# Tuning a nanobody against a bacterial glutaredoxin

The target, a glutaredoxin from a Gammaproteobacteria bacterium: MQTKFKVVVYGTKWCIYCIAARRLLKNKKIKYENIIVSNANKRKELELLSGGKTVPQIFINSKPIGGFDQLLSLEENGFLESMLEKS

The starting nanobody: EVQLVESGGGLVQAGDSLRLSCTASGRTSSIYSTAWFRQAPGKEREFVSVIDPRIDVTDYADSVRGRFSISADSAKNTVYLQMNSLKPEDTAVYYCAVSESRGTLSSVDEDEYDHWGQGTQVTVSS

Predicted starting complex, target first:
């Protein structure tokens, strides 16, 4: 995974939890890259990279953290900012 | 066990408004999202709208965006679909459906929903 963003969100066009993840990041003023997985081959590649079969799949500093529930948990427990500061 | 009952359907004229209700009973704490689908005669069932009220996120099919509004009253275990500026092409049986999971590939895919109601008829005459 190569990106200039600390946070990368992989998703599909028709996914409300992808919308929810992007809204959370926007509200926290966290810049992110949004990548739409458009076909079954790209979804399979994402599963291999992330370890998960669903969307969204969220990467922080090139490490998969899981989906929306995991992102929400990081924010609710106050760990999201500290995770972003690590490099 | 989750049971869903739709209500509020009827016969209206083009331009009218109608509000549908979807009331859940049983193990309602397991529900994350509620969607509306519709099926016109001779057509495949299609996605209309979806909400996850715990995080206040919604989406709509392009054909209804700006005219339909989805909302929830969690105290009543009820999700509403407010349908404004109705058109004859909105004529369909409207179904609500719920998902017990937030791990989805597509909110528009019927296979992502675990329980379905029996439907309520909406007829829009010109």
């Amino acid at each position: 995974m190569q990106t200039k963003f600390k946070v990368v969100v992989y998703g599909t066009k028709w996914c409300i939890y992808c919308i929810a993840a992007r809204r959370l990041l926007k509200n926290k003023k966290i810049k992110y890259e949004n990548i739409i997985v458009s076909n079954a081959n790209k979804r399979k590649e994402l599963e291999l990279l992330s370890g998960g079969k669903t969307v969204p799949q969220i990467f922080i500093n090139s490490k998969p953290i899981g989906g929306f529930d995991q992102l929400l948990s990081l924010e609710e427990n106050g760990f999201l900012e500290s995770m972003l500061e690590k490099s | 066990e989750v049971q869903l009952v739709e209500s509020g359907g009827g016969l209206v004229q083009a331009g009218d408004s109608l509000r549908l209700s979807c009331t859940a009973s049983g193990r309602t704490s397991s529900i994350y999202s509620t969607a509306w689908f519709r099926q016109a005669p001779g057509k495949e069932r299609e996605f209309v709208s979806v909400i996850d009220p715990r995080i206040d996120v919604t989406d709509y099919a392009d054909s209804v965006r700006g005219r339909f509004s989805i909302s929830a009253d969690s105290a009543k275990n009820t999700v509403y679909l407010q349908m404004n500026s109705l058109k004859p092409e909105d004529t369909a049986v409207y179904y609500c459906a719920v998902s017990e999971s937030r791990g989805t590939l597509s909110s528009v895919d019927e296979d992502e929903y675990d329980h379905w109601g029996q439907g309520t008829q909406v007829t829009v005459s010109s």

The site centers on the target's loop residues Trp14 and Cys15 and the helix bearing Ile16, Tyr17, Ile19, Ala20 and Arg23, with Val55 and Phe68 nearby. The binder's CDR2 lies against the helix, while CDR3 reaches Trp14 and pairs with exposed backbone. Numbering is sequential along each chain, with no antibody scheme.

Every structure and binding outcome here is computed, and none is measured.

## Trial 1: T104N and S106N

With T104N and S106N, predicted binding seems to hold. The binder's Thr104 shares a backbone hydrogen bond with the target's Val55, whereas Asn104 merely brushes that area. Position 106 grazes the target's Trp14 either way. Neither change is kept.

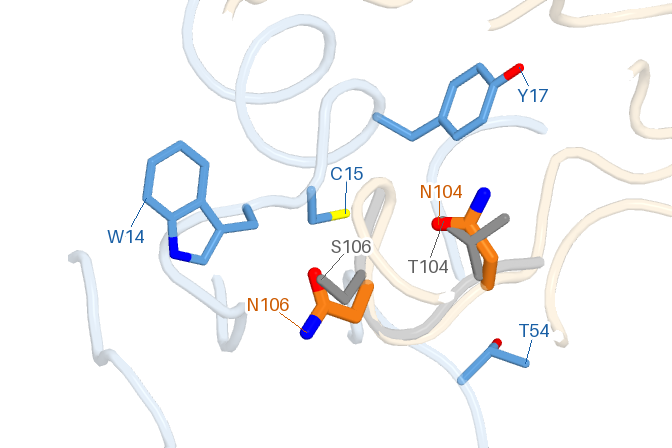
T104N and S106N near the target's Trp14, Cys15, Tyr17 and Thr54, with old side chains gray, new ones orange and target residues blue. The close-ups each come from a single predicted structure, whose polar contacts are dashed; the discussion ignores those that don't recur across predictions.

## Trial 2: S33Q and S106G

Consider S33Q with S106G: predicted affinity falls far below the starting design's. Both binder serines make only glancing contact, Ser33 with the target's Ile16 and Tyr17, and Ser106 with its Trp14. The variant has no reliable pose, and this trial cannot separate the two changes.

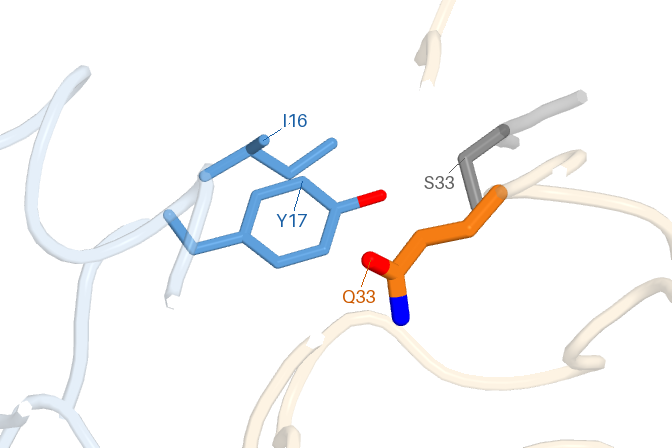
S33Q beside the target's Ile16 and Tyr17.

## Trial 3: T104N and S107I

Under T104N and S107I, predicted binding is better, and both are carried forward. The pose shifts. The binder's Asn104 hydrogen-bonds to the target's backbone at Ile16, Tyr17 and Val55 and rests against Tyr17. Ile107 keeps serine's backbone bond with the target's Trp14, but trades its bond to Ile16 for packing against Trp14, Ile16 and Ile19.

In CDR2, Asp52 leaves the target's Tyr17 for Ile16, and Ile55 gains its Ile16 and Ala20. Covering nonpolar surface while satisfying backbone groups plausibly helps, though neither change alone can be credited.

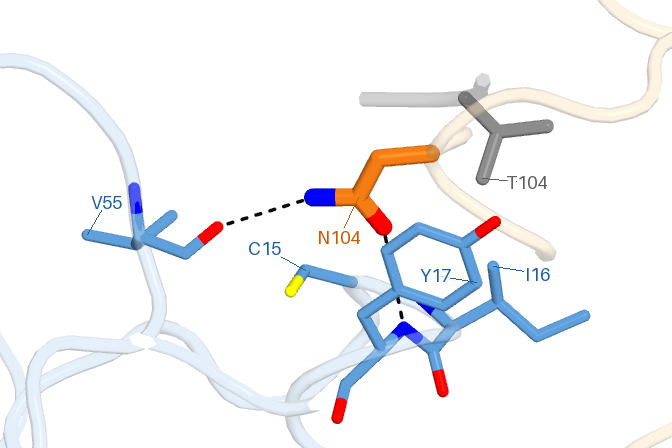
T104N with the target's Cys15, Ile16, Tyr17 and Val55, the old binder overlaid on the new pose.

## Trial 4: N104F

As a result of N104F, predicted affinity decreases, so Asn104 stays. Phenylalanine leans on the target's Ile16 but cannot replace the amide's hydrogen bonds, and the binder's Leu105 also loses its backbone bond to Ile16. This spot appears to suit a small polar group.

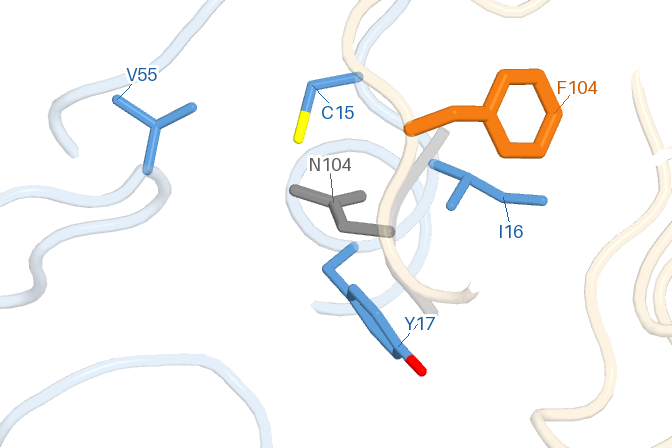
N104F among the target's Cys15, Ile16, Tyr17 and Val55.

## Trial 5: V57K and I107Q

V57K with I107Q probably makes a much worse binder, by prediction, and is dropped. The binder's Val57 covers the target's Ile16, Ile19 and Ala20, next to the patch under Ile107. No dependable pose emerges after the changes. Either polar replacement could be a poor match for this greasy surface.

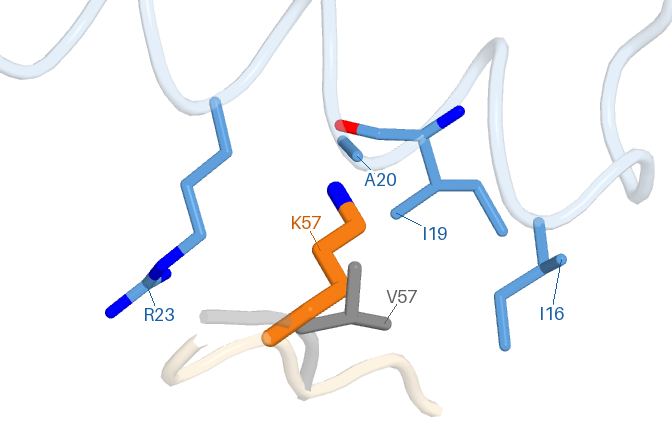
V57K near the target's Ile16, Ile19, Ala20 and Arg23, the variant overlaid on the earlier pose.

## Trial 6: D52Y and L105G

As a variant of the best design so far, D52Y with L105G is predicted to bind far more weakly. The binder's Tyr52 contacts the target's Ile16 as aspartate does, but Gly105 loses leucine's packing and backbone bond there. CDR2 loses some packing too, and the binder's Arg102 gains a salt bridge to the target's Asp69 without rescuing the design. Glycine is the likelier culprit, though it is not tested alone.

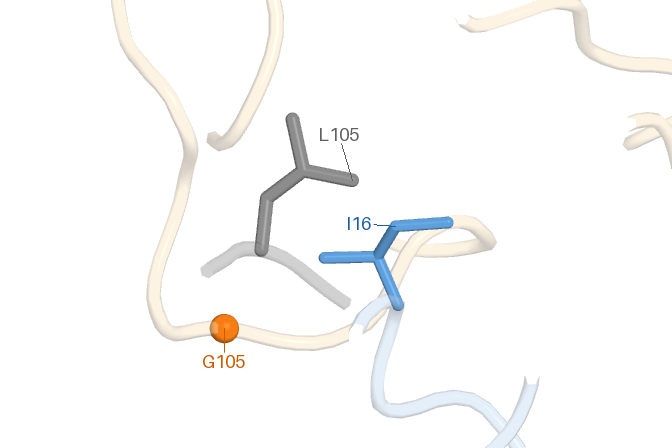
L105G beside the target's Ile16.

## Trial 7: S106G

With S106G alone, predicted binding deteriorates sharply, and no trustworthy pose remains. The binder's Ser106 hardly meets the target's Trp14, so contacts do not explain the drop. Glycine may make CDR3 too flexible, which could also account for trial 2.

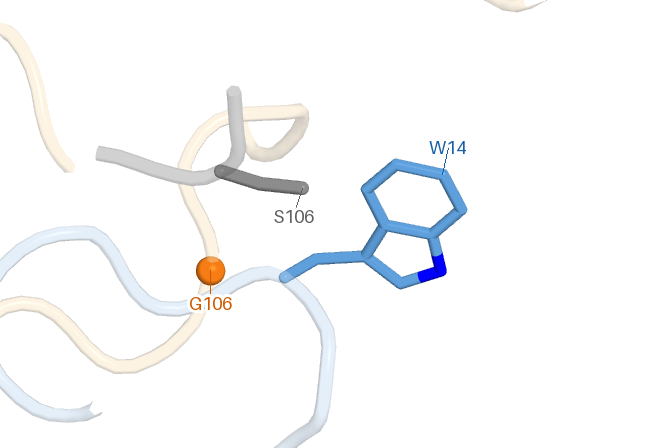
S106G next to the target's Trp14.

## Trial 8: D59F and L105W

Consider D59F with L105W: predicted affinity is lower than that of the best design so far. The binder's Phe59 keeps aspartate's contact with the target's Ile19 and adds Trp14. Trp105 preserves leucine's packing and backbone bond at the target's Ile16. These contacts leave the decline unexplained.

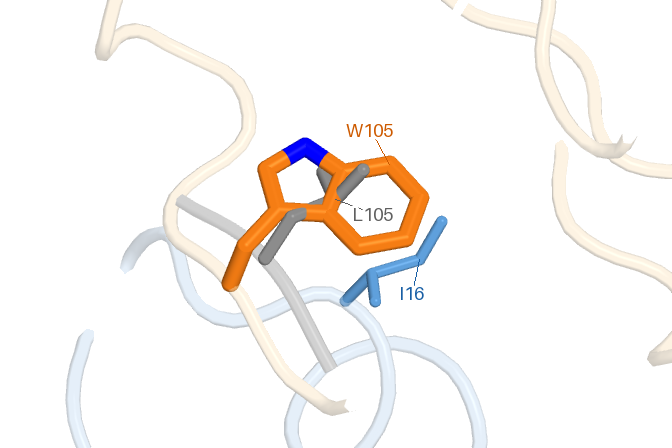
L105W against the target's Ile16.

## Trial 9: L105M

Under L105M, modelled binding is better, and methionine is carried forward. Both side chains lie against the target's Ile16, with the same backbone hydrogen bond. The contacts show no reason for the gain, but a flexible, unbranched chain may fit more comfortably.

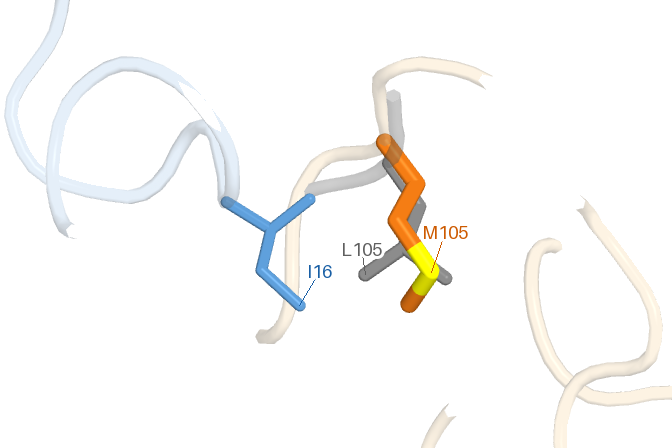
L105M against the target's Ile16.

## Trial 10: D59N and S106T

As a result of D59N and S106T, expected affinity decreases steeply. Beforehand, the binder's Asp59 sits against the target's Ile19, and Ser106 skims its Trp14 and Cys15. Afterwards the pose is too uncertain to read. Both changes look conservative, yet either the lost charge or the added branch could be responsible.

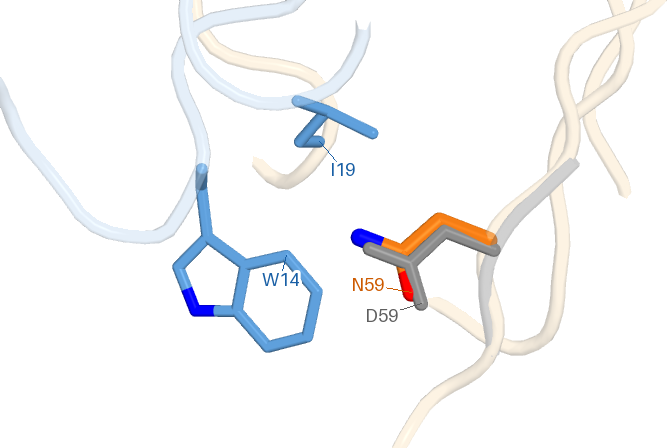
D59N near the target's Trp14 and Ile19, the variant overlaid on the earlier pose.

## Trial 11: D59Y

D59Y probably gives a worse binder, according to the prediction. Like phenylalanine, the binder's Tyr59 adds the target's Trp14 to its Ile19 contact. Asn104 gains contacts with the target's Ile16, but the binder's Ile55, Asp56 and Val57 lose packing on the target's Ala20, Arg23 and Ile19, respectively. A ring here may unseat CDR2, or the aspartate's charge may matter.

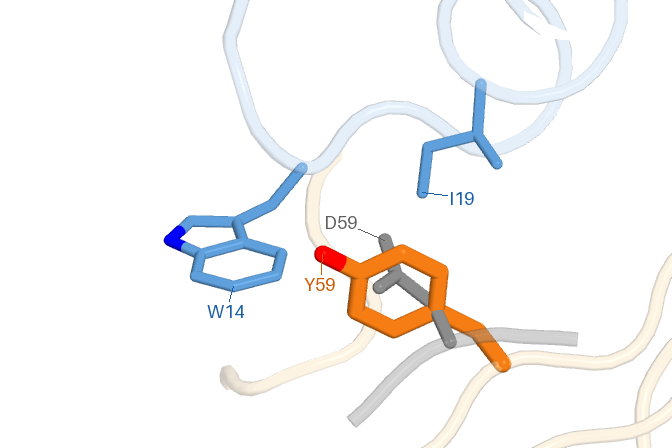
D59Y with the target's Trp14 and Ile19.

## Trial 12: I107N

As a variant of the best design so far, I107N is a much weaker predicted binder. The binder's Asn107 adds hydrogen bonds to the target's backbone at Trp14 and Ile16, but gives up isoleucine's packing on Ile16 and Ile19. The pose shifts, and CDR2 regains contacts from the starting design. This suggests that Ile107 supports the arrangement reached in trial 3, and that extra hydrogen bonds cannot replace its nonpolar cover.

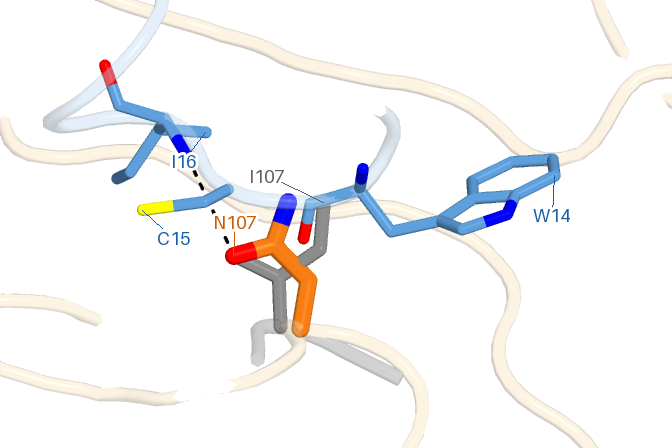
I107N with the target's Trp14, Cys15 and Ile16, the old binder overlaid on the new pose.

## Trial 13: G103D and I107M

With G103D and I107M, predicted association deteriorates greatly. The binder's Gly103 lightly touches the target's Ile16 and Tyr17, whereas Asp103 meets its Thr54. Met107 holds the target's Trp14 and Ile19 but misses Ile16, as do the binder's Asp52 and Ile55 now. Uncovering Ile16 may be the cost, although either change could cause it.

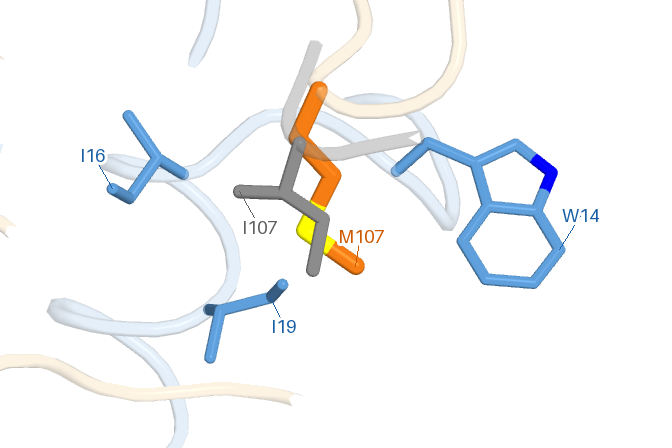
I107M with the target's Trp14, Ile16 and Ile19.

## Trial 14: D52S and S106N

Consider D52S with S106N: predicted affinity is raised, and both are carried forward. The binder's Asp52 presses on the target's Ile16, while Ser52 only brushes it. Asn106, like serine, stays at the fringe of the target's Trp14. Removing a charge from beside nonpolar surface could explain the gain, but the changes are not separated.

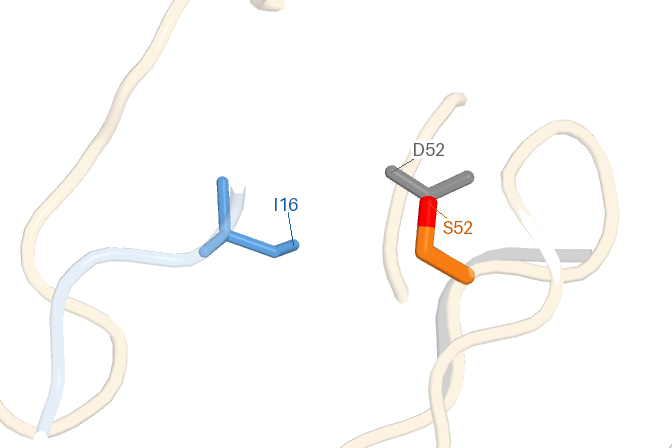
D52S beside the target's Ile16.

## Trial 15: S33K and D56Q

Under S33K and D56Q, computed binding is worse, and neither is kept. The binder's Lys33 lies against the target's Ile16, which serine only grazes. Gln56 loses aspartate's salt bridge and backbone hydrogen bond to the target's Arg23. The binder's Tyr32 and Thr58 gain hydrogen bonds, but Asn104 loses its bonds to the target's Ile16 and Tyr17. The broken ion pair and the charge near Ile16 are both plausible causes.

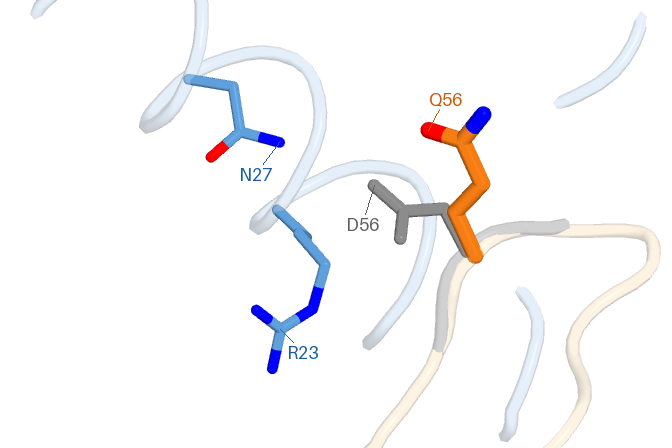
D56Q near the target's Arg23 and Asn27.

## Trial 16: V57W and R102M

As a result of V57W and R102M, predicted affinity drops far, leaving no credible pose, and both are discarded. The binder's Val57 fits against the target's Ile16, Ile19 and Ala20, where tryptophan may be too large. Arg102 bonds to the target's Tyr17 through its backbone, which methionine could in principle also do. The blame cannot be assigned.

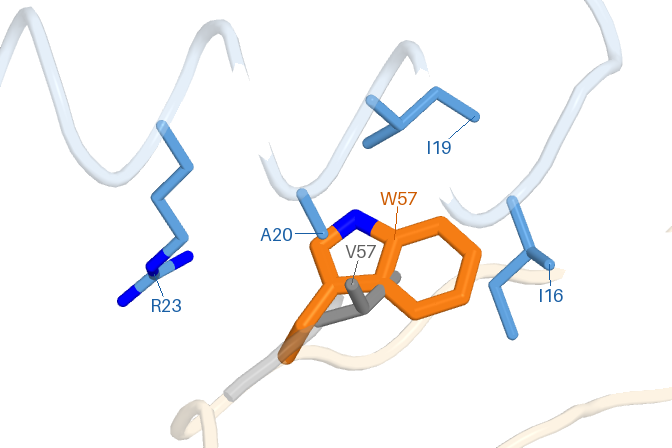
V57W near the target's Ile16, Ile19, Ala20 and Arg23.

## The final design

The best design overall comes from trial 14: EVQLVESGGGLVQAGDSLRLSCTASGRTSSIYSTAWFRQAPGKEREFVSVISPRIDVTDYADSVRGRFSISADSAKNTVYLQMNSLKPEDTAVYYCAVSESRGNMNIVDEDEYDHWGQGTQVTVSS

It carries D52S, T104N, L105M, S106N and S107I, and is predicted to bind far better than the start, with a confidently modelled interface.

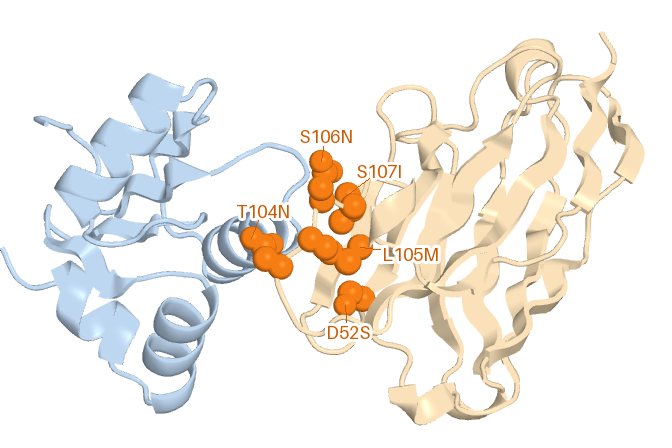
The final complex, with the target pale blue, the binder pale orange and side chains that differ from the start as orange spheres.

## What this target wants

The predictions favor nonpolar cover over the target's Trp14, Ile16 and Ile19, supplied by the binder's Ile55, Val57, Met105 and Ile107, with Phe47 and Val108 also against Trp14. They favor a small amide at binder position 104 to meet the target's backbone, alongside backbone pairing from positions 105 and 107. At the edges, the binder's Asp56 and Asp62 pair with the target's Arg23 and Lys13. Asp59 is best left alone, while Ser52 and Asn106 are supported only as a pair.

The clearest things to avoid, by prediction, are glycine at binder position 106, asparagine at 107 and aromatic rings at 59 or 104. Glycine at 105 and large or charged residues at 57 also look risky, though they are tested only alongside other changes.